Student: What is the target, and where does the binder sit on it?

Tutor: It is a Rieske (2Fe-2S) domain protein from Francisella. The site spans a strand surface, a neighboring helical stretch and nearby loops.

Student: The target sequence is: MINNIPKAWYAIAHIKEIKSKPIKLERLGKNLVLWKDAEKIIAMENRCPHRGAELSLGKVCDGAIACPFHGFRFDTQGNCIYTPETQGAIPKLQVKSYPTKIVADMIWINVFDEELDNSYAFEFAQKLYKLDCTLNVYIDFKMHFIRS

The starting design, a 65-residue minibinder, is: QRRRYKMTKETIEEIRKELEGYVDDPELVEEIINKIKNYKAENRMQYLQAVFLVVVTVVEKHRRR

The predicted pose of the binder on its target:
């Protein structure tokens, strides 16, 4: 798991990767779904707590993400707010959600349950973002950095 | 299969210069540079994401005591 990576904010995606549909990402040893409510970026575990469906296969509607199989809807904080089969109370189902920030057109995430400060990284990111990198920059996309 | 970006020596030196403004330890700067200099990406966005990941990982691992 990711217990060996330092606790910090990490950049996981560019804002251009998210449009109107949810997207699936594997980052930091987690299966994530990213989606938008207006201009706010929402990051959640990509698993419906009912029966484990991938939320990224669902739809965004009215400030919620809808599970593709059973229609459970979860708000921007991951609370279940709707099920088509409830005859009384909405179940106390919750999807783990994570704080996000947009810095240098990147989406940064905090997957640790505590307040973290690595503002130097945000400042560096803003300066480097305007760096005119020349052609032929290569990155080998291995999960090696994350799983250590 | 798909196009890959490789960081040029000029870009490496620009990154080094910027890192030196935020990382006081020259050995950490070199560790970061060594980790990113041979990285390949499909585009600039992926490259920058990996650079940020390496920087945060190396710096925070050093600072945790």
């Amino acid at each position: 798991m990711i217990n060996n990576i330092p606790k910090a904010w990490y950049a996981i995606a560019h804002i251009k990767e998210i449009k109107s549909k949810p997207i699936k990402l594997e980052r930091l040893g987690k299966n994530l779904v990213l989606w938008k409510d207006a201009e706010k970026i929402i990051a959640m575990e990509n698993r419906c707590p009912h029966r484990g469906a991938e939320l990224s296969l669902g739809k965004v509607c009215d400030g919620a993400i809808a599970c593709p199989f059973h229609g459970f809807r979860f708000d921007t904080q991951g609370n279940c707010i709707y099920t088509p089969e409830t005859q009384g109370a909405i179940p106390k189902l919750q999807v783990k959600s994570y704080p996000t920030k947009i810095v240098a057109d990147m989406i940064w995430i905090n997957v640790f349950d505590e307040e973290l400060d690595n503002s130097y990284a945000f400042e560096f990111a803003q300066k480097l973002y305007k760096l005119d990198c020349t052609l032929n920059v290569y990155i080998d996309f291995k999960m090696h950095f994350i799983r250590s | 299969q798909r196009r890959r970006y490789k960081m040029t020596k000029e870009t490496i030196e620009e990154i080094r210069k910027e890192l030196e403004g935020y990382v006081d330890d020259p050995e950490l700067v070199e560790e970061i540079i060594n980790k990113i200099k041979n990285y390949k990406a499909e585009n600039r966005m992926q490259y920058l994401q990996a650079v940020f990941l390496v920087v945060v990982t190396v710096v925070e691992k050093h600072r945790r005591r």

How are swaps in the binder judged?

Tutor: Each candidate is compared with the reference, the best design so far. All structures and binding effects are predicted from modelled interfaces, not measured.

Student: What do Lys6→Asn and Met45→Asp do?

Tutor: They bring a large predicted gain. Loop residue Lys6 has no stable contact, whereas Asn6 hydrogen-bonds to the target's Asn136 and Tyr138. Asp45, in the third helix, still touches the target's His14 and adds a salt bridge to its Lys16. Either polar pairing could explain the gain, and both swaps enter the reference.

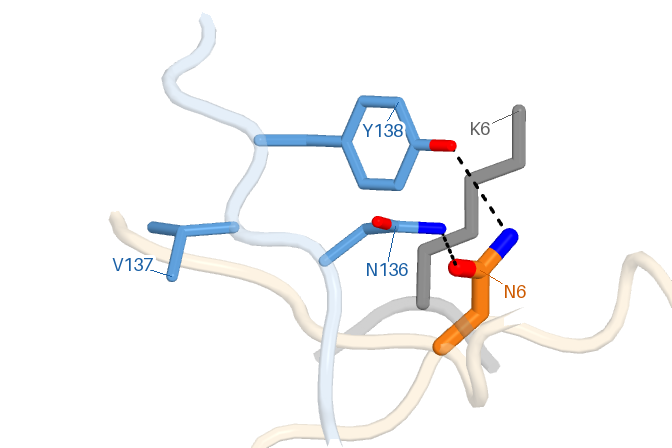
Lys6→Asn beside the target's Asn136 and Tyr138, with the old side chain gray, the new one orange and target residues blue. Each close-up shows one of several predicted models, with close polar atoms joined by dashes; the discussion ignores those that don't recur across predictions.

Student: And Arg4→Pro with Glu18→Ala?

Tutor: That candidate scores below the reference. Proline has no amide hydrogen, which may be why position 4 loses its backbone hydrogen bond to the target's Tyr138. Pro4 touches the target's Ile139 instead, and the binder's first two residues let go. Ala18, in the first helix, still meets the target's Phe124.

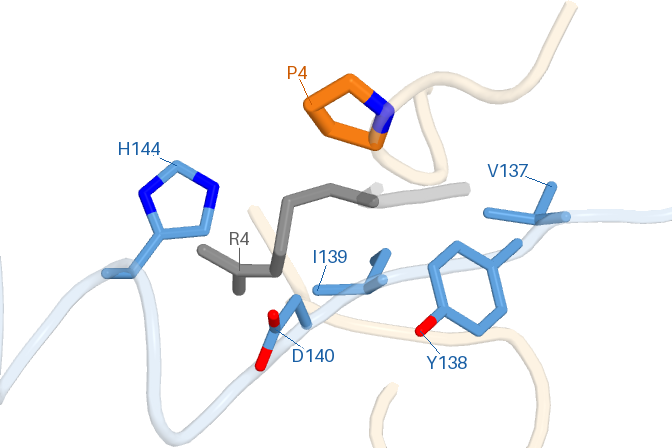
Arg4→Pro near the target's Tyr138, Ile139 and Asp140.

Student: What about Ile15→Met, Phe52→Ser and Thr57→Glu?

Tutor: The predicted loss is large, with no reliable placement of the binder. Phe52, in the third helix, normally nestles among the target's Met106, Trp108, Phe124 and Leu128, a hydrophobic pocket serine probably cannot fill. Ile15 and Thr57 touch the target's Leu128 and Tyr10 respectively, so those swaps may matter too.

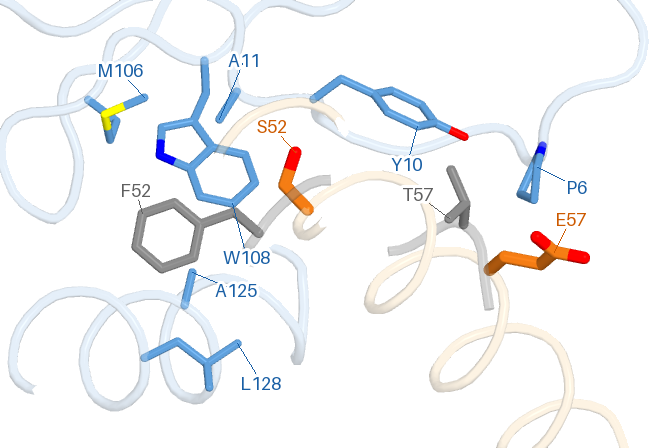
Phe52→Ser and Thr57→Glu with the target's Tyr10, Met106, Trp108 and Leu128.

Student: How do Arg4→Tyr, Leu48→Tyr and Val51→Ser fare?

Tutor: They are expected to reduce affinity sharply, and the binding geometry becomes uncertain. In the reference, Leu48 and Val51 cover the target's Leu128, with Val51 also against Phe124. Tyrosine may crowd this greasy patch and serine may leave it exposed, though Tyr4 cannot be excluded.

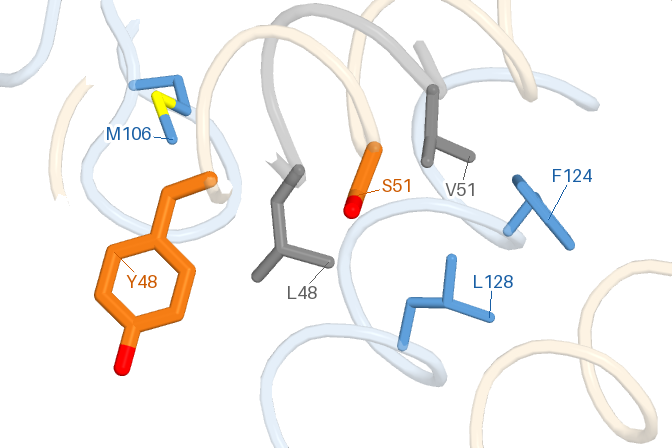
Leu48→Tyr and Val51→Ser, overlaid on the earlier pose, near the target's Phe124 and Leu128.

Student: Suppose we take Asn6→Asp, Tyr22→Trp and Lys61→Phe?

Tutor: That scores far below the reference. Asp6 keeps asparagine's contacts, although it adds a charge. Trp22, in the first helix, gives up tyrosine's hydrogen bond to the target's Lys127 and lies against its Tyr120 and Phe124. Phe61 only grazes the target's Pro6. These changes do not clearly explain so large a drop.

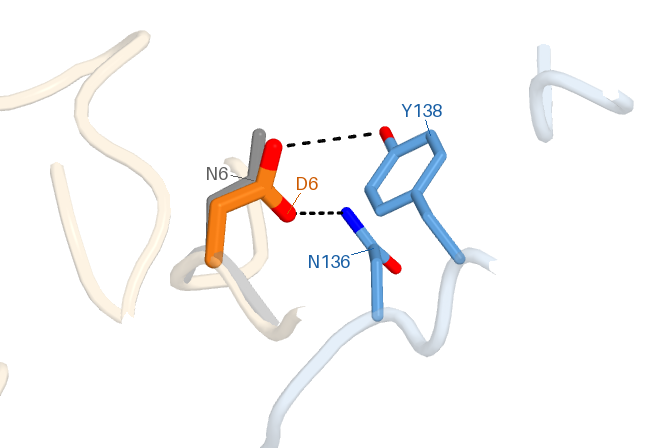
Asn6→Asp beside the target's Asn136 and Tyr138.

Student: What happens with Ile15→Val and Glu60→Met?

Tutor: The pair is predicted to be strongly deleterious, leaving no trustworthy model of the complex. Glu60, late in the third helix, hydrogen-bonds to the target's Tyr120, which methionine is poorly equipped to do. The shorter valine may also lose its reach to the target's Leu128.

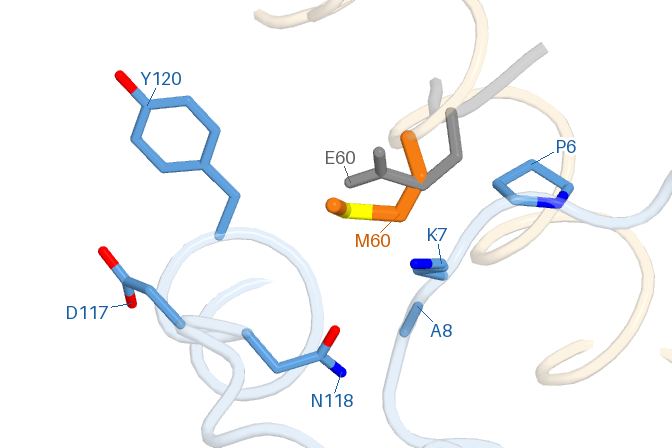
Glu60→Met near the target's Pro6, Ala8 and Tyr120.

Student: And Glu14→Tyr, Leu19→Ile and Lys40→Arg?

Tutor: This candidate is predicted to bind more weakly. Glu14 only brushes the target's Leu131, while Tyr14 spreads over its Phe124, Lys127, Leu128 and Leu131. However, Ile19 loses touch with the target's Phe124, Arg40 with its Tyr138, and the binder's N-terminus detaches. The added aromatic surface apparently does not compensate.

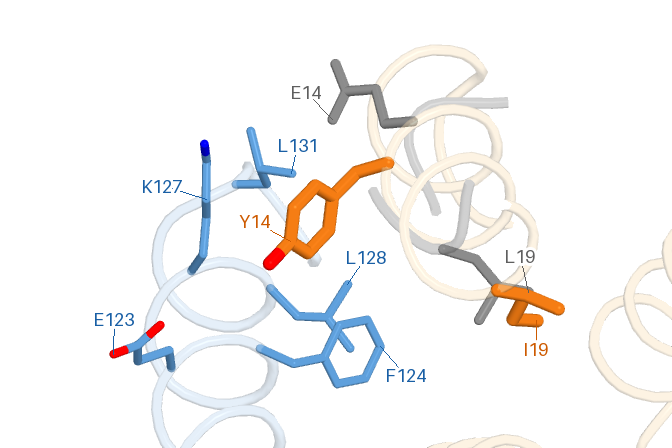
Glu14→Tyr and Leu19→Ile, with the old binder overlaid on the new pose, by the target's Phe124, Leu128 and Leu131.

Student: What of Arg2→His, Ile15→Tyr and Phe52→Asn?

Tutor: A large predicted loss follows, and the binder finds no convincing position. Asparagine puts a small polar group where Phe52 fills the hydrophobic pocket. Histidine probably weakens Arg2's salt bridge to the target's Asp140, and Tyr15 adds bulk beside its Leu128. Any of these could contribute.

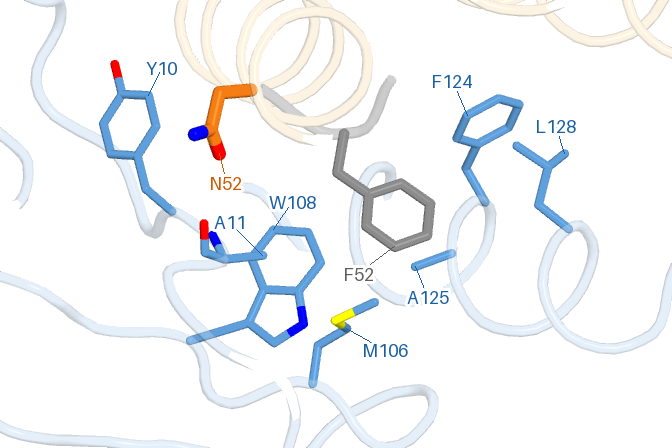
Phe52→Asn, overlaid on the earlier pose, among the target's Met106, Trp108, Phe124 and Leu128.

Student: How about Glu14→Met, Glu18→Val and Glu60→Trp?

Tutor: They score far below the reference, with no dependable docking. Glu60's hydrogen bond to the target's Tyr120 is again a plausible casualty. Still, Glu18 rests on the target's Phe124, and removing three acidic side chains also changes the binder's charge.

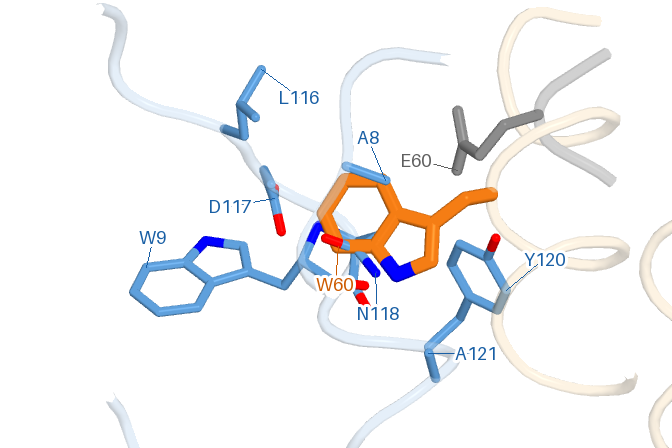
Glu60→Trp, overlaid on the earlier pose, near the target's Ala8, Asn118 and Tyr120.

Student: And Leu19→Trp, Val59→Trp and Glu60→Arg?

Tutor: These are expected to reduce affinity greatly, and the pose is unresolved. Leu19 and Val59 fit against the target's Phe124 and Tyr120 respectively, where tryptophans may be too bulky. Arg60 also replaces a hydrogen-bond acceptor with a positively charged donor.

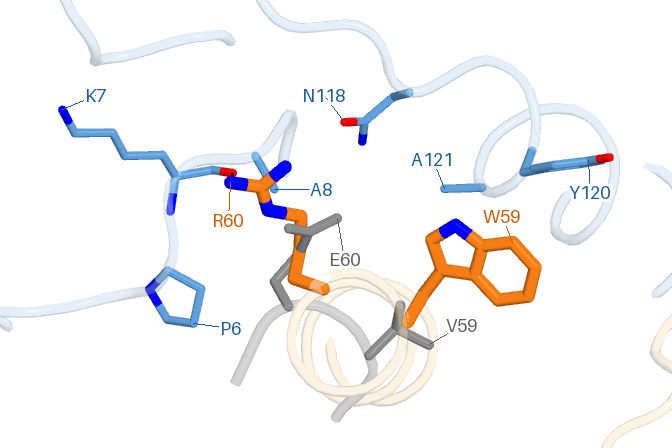
Glu60→Arg and Val59→Trp near the target's Pro6 and Tyr120.

Student: What do Tyr5→Trp and Lys61→Met give?

Tutor: A predicted loss. Tyr5 lies against the target's Leu135 and Val137, but Trp5 keeps only Leu135, and neighboring Asn6 loses its hydrogen bond to the target's Tyr138. Met61 still touches the target's Pro6, so I suspect the larger ring unsettles the binder's loop.

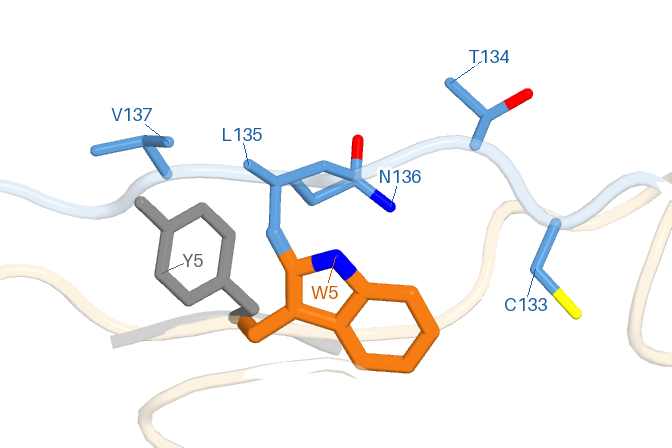
Tyr5→Trp beside the target's Leu135 and Val137.

Student: What about Arg3→Phe, Thr8→Asn and Val56→Ile?

Tutor: The candidate is predicted to bind more weakly. Phe3 adds contact with the target's Ile139, and Ile56 reaches beyond its Tyr10 to Trp108 and Ala121. But Asn8 loses threonine's packing against the target's Thr134 and Leu135, while Phe52 slips away from its Ala11 and Met106. The larger Ile56 may be displacing that ring.

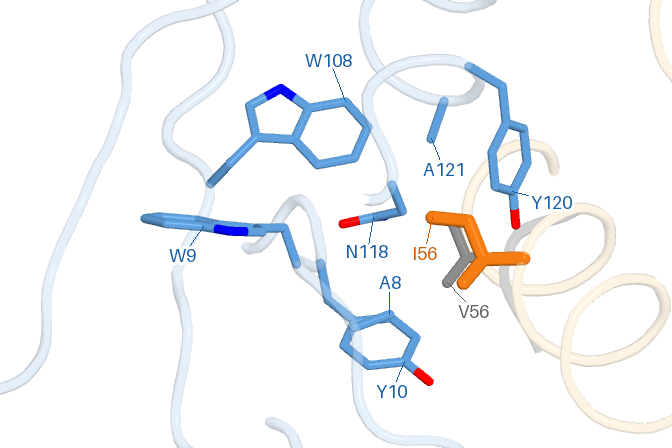
Val56→Ile near the target's Tyr10, Trp108 and Ala121.

Student: And Met7→Lys, Gln49→Leu and Leu53→Asn?

Tutor: Together they are expected to enhance affinity, and all join the reference. In the third helix, Gln49 touches the target's Ile12, whereas Leu49 covers its Ala11, Ile12, Ala13 and Met106. Asn53 stays against the target's Tyr10 and adds a hydrogen bond to its Ala11 backbone. Matching both the nonpolar and polar parts of this strand plausibly outweighs Lys7 leaving the target's Cys133 and Leu135, and a looser binder N-terminus.

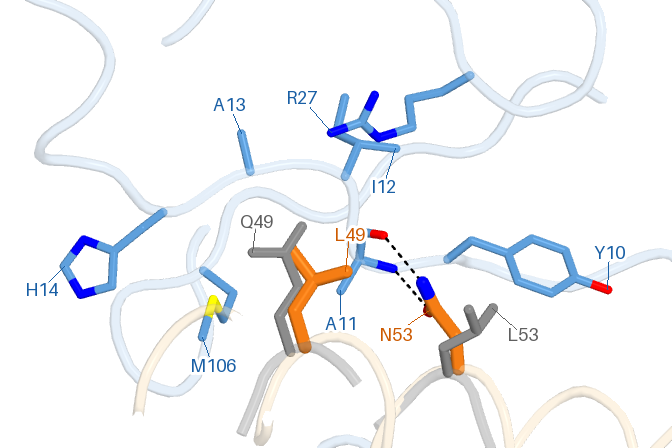
Gln49→Leu and Leu53→Asn along the target's Tyr10, Ala11, Ile12 and Ala13.

Student: How do Glu18→Arg, Leu49→Met and Val55→Ile compare?

Tutor: They score below the reference. Met49 and Ile55 keep their predecessors' partners. Glu18 now sits by the target's Lys127, and Arg18 trades that contact for Phe124, perhaps because like charges repel. The binder's Tyr22, Val51 and Phe52 also shed some packing.

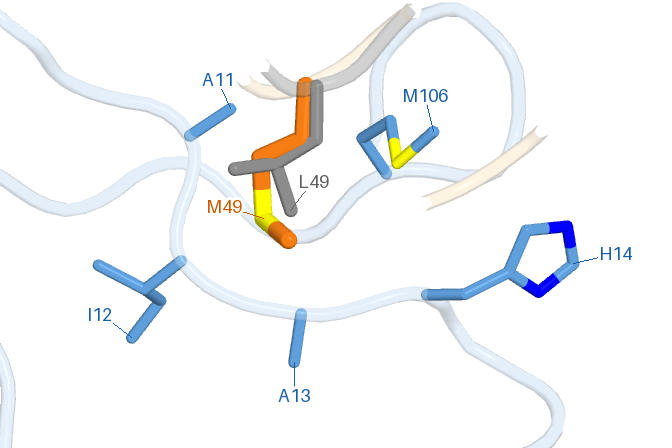
Leu49→Met beside the target's Ala11, Ile12, Ala13 and Met106.

Student: And Leu49→Met with Phe52→Tyr?

Tutor: That is predicted to be neutral, so the reference stays. Met49 covers the same surface as leucine. Tyr52 remains against the target's Met106 and Trp108 and hydrogen-bonds to its Ala125 backbone, while the binder's Tyr5 and Arg44 lose bonds to the target's Thr134 backbone. The pocket seems to accept either ring.

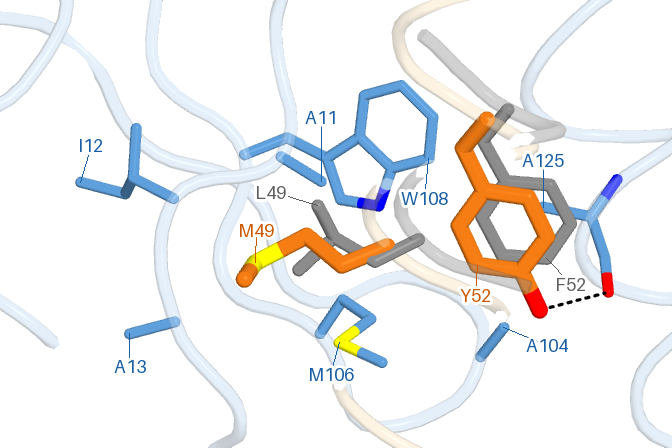
Phe52→Tyr and Leu49→Met near the target's Ile12, Met106, Trp108 and Ala125.

Student: What about Arg44→Gly, Phe52→Arg and Lys61→Met?

Tutor: The predicted loss is large, and no credible complex emerges. Arg44, early in the third helix, hydrogen-bonds to the backbone of the target's Tyr129 and Thr134. Glycine removes that side chain and may loosen the helix, while Arg52 would bring charge into the hydrophobic pocket. Both seem likelier causes than Met61 beside the target's Pro6.

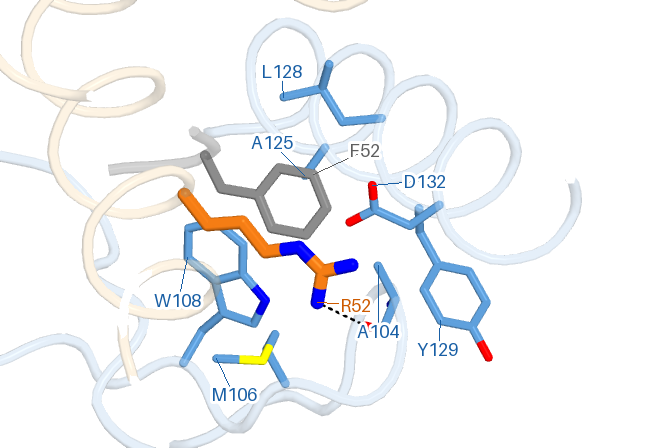
Phe52→Arg among the target's Met106, Trp108 and Leu128.

Student: What do Arg3→Phe, Arg4→Gln and Arg63→Lys do?

Tutor: They score level with the reference, which is retained. Arg3 and Arg4 now only skim the target near Tyr138, and their replacements make no lasting contact. Lys63 sits more loosely on the target's Tyr120. These positions appear peripheral.

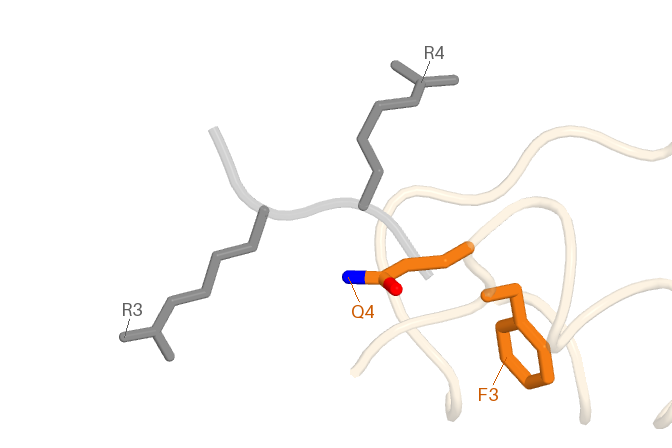
Arg3→Phe and Arg4→Gln, with the old binder overlaid on the new pose and no target residue close enough to draw.

Student: And Arg3→Tyr, Asn6→Leu and Tyr22→Phe?

Tutor: Predicted affinity is about unchanged, so they are not adopted. The pose shifts: Leu6 meets the target's Asp132 rather than Tyr138, and Phe22 keeps the target's Phe124 while exchanging Glu123 for Tyr120. Tyr3 stays clear of the target. New contacts seem to balance those lost.

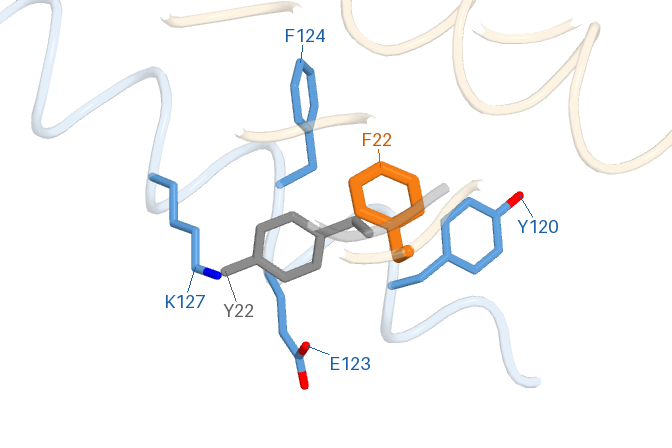
Tyr22→Phe near the target's Tyr120, Glu123 and Phe124.

Student: Which design comes out best?

Tutor: The one carrying Lys6→Asn, Met7→Lys, Met45→Asp, Gln49→Leu and Leu53→Asn. It is predicted to bind far more tightly than the start, with a confidently modelled interface.

Its sequence is: QRRRYNKTKETIEEIRKELEGYVDDPELVEEIINKIKNYKAENRDQYLLAVFNVVVTVVEKHRRR

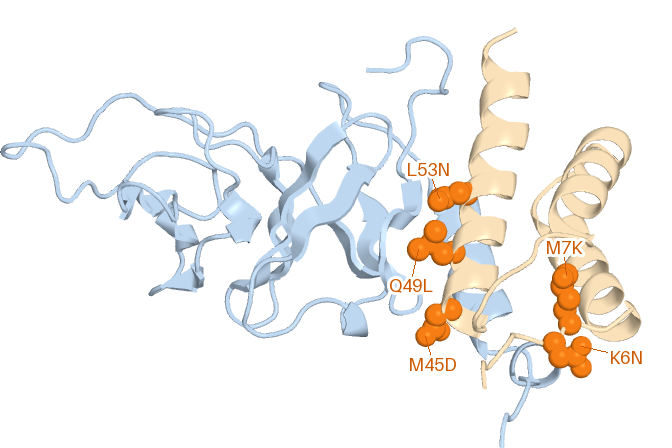
The final complex, with the target pale blue, the binder pale orange and side chains that differ from the start as orange spheres.

Student: So what does this target want from a binder?

Tutor: The predictions favor a hydrophobic center on the binder's third helix: Phe or Tyr at 52 in the pocket by the target's Met106 and Trp108, Leu or Met at 49 over its strand, and modest aliphatic side chains at 48, 51, 55 and 56. The binder's Ile15 and Leu19 extend that cover over the target's Leu128 and Phe124.

Around this center, they favor Asn53 and Arg44 bonding to exposed target backbone, Glu60 bonding to the target's Tyr120, and Asp45 near its His14. The binder's Tyr5 helps hold the loop against the target's Thr134, while positions 3, 4 and 6 seem tolerant in the final design.

They argue against small polar or charged residues at 52, replacing Glu60 or Ile15, and adding bulk where packing is already close. Because swaps come in groups, each preference for a single position remains an inference.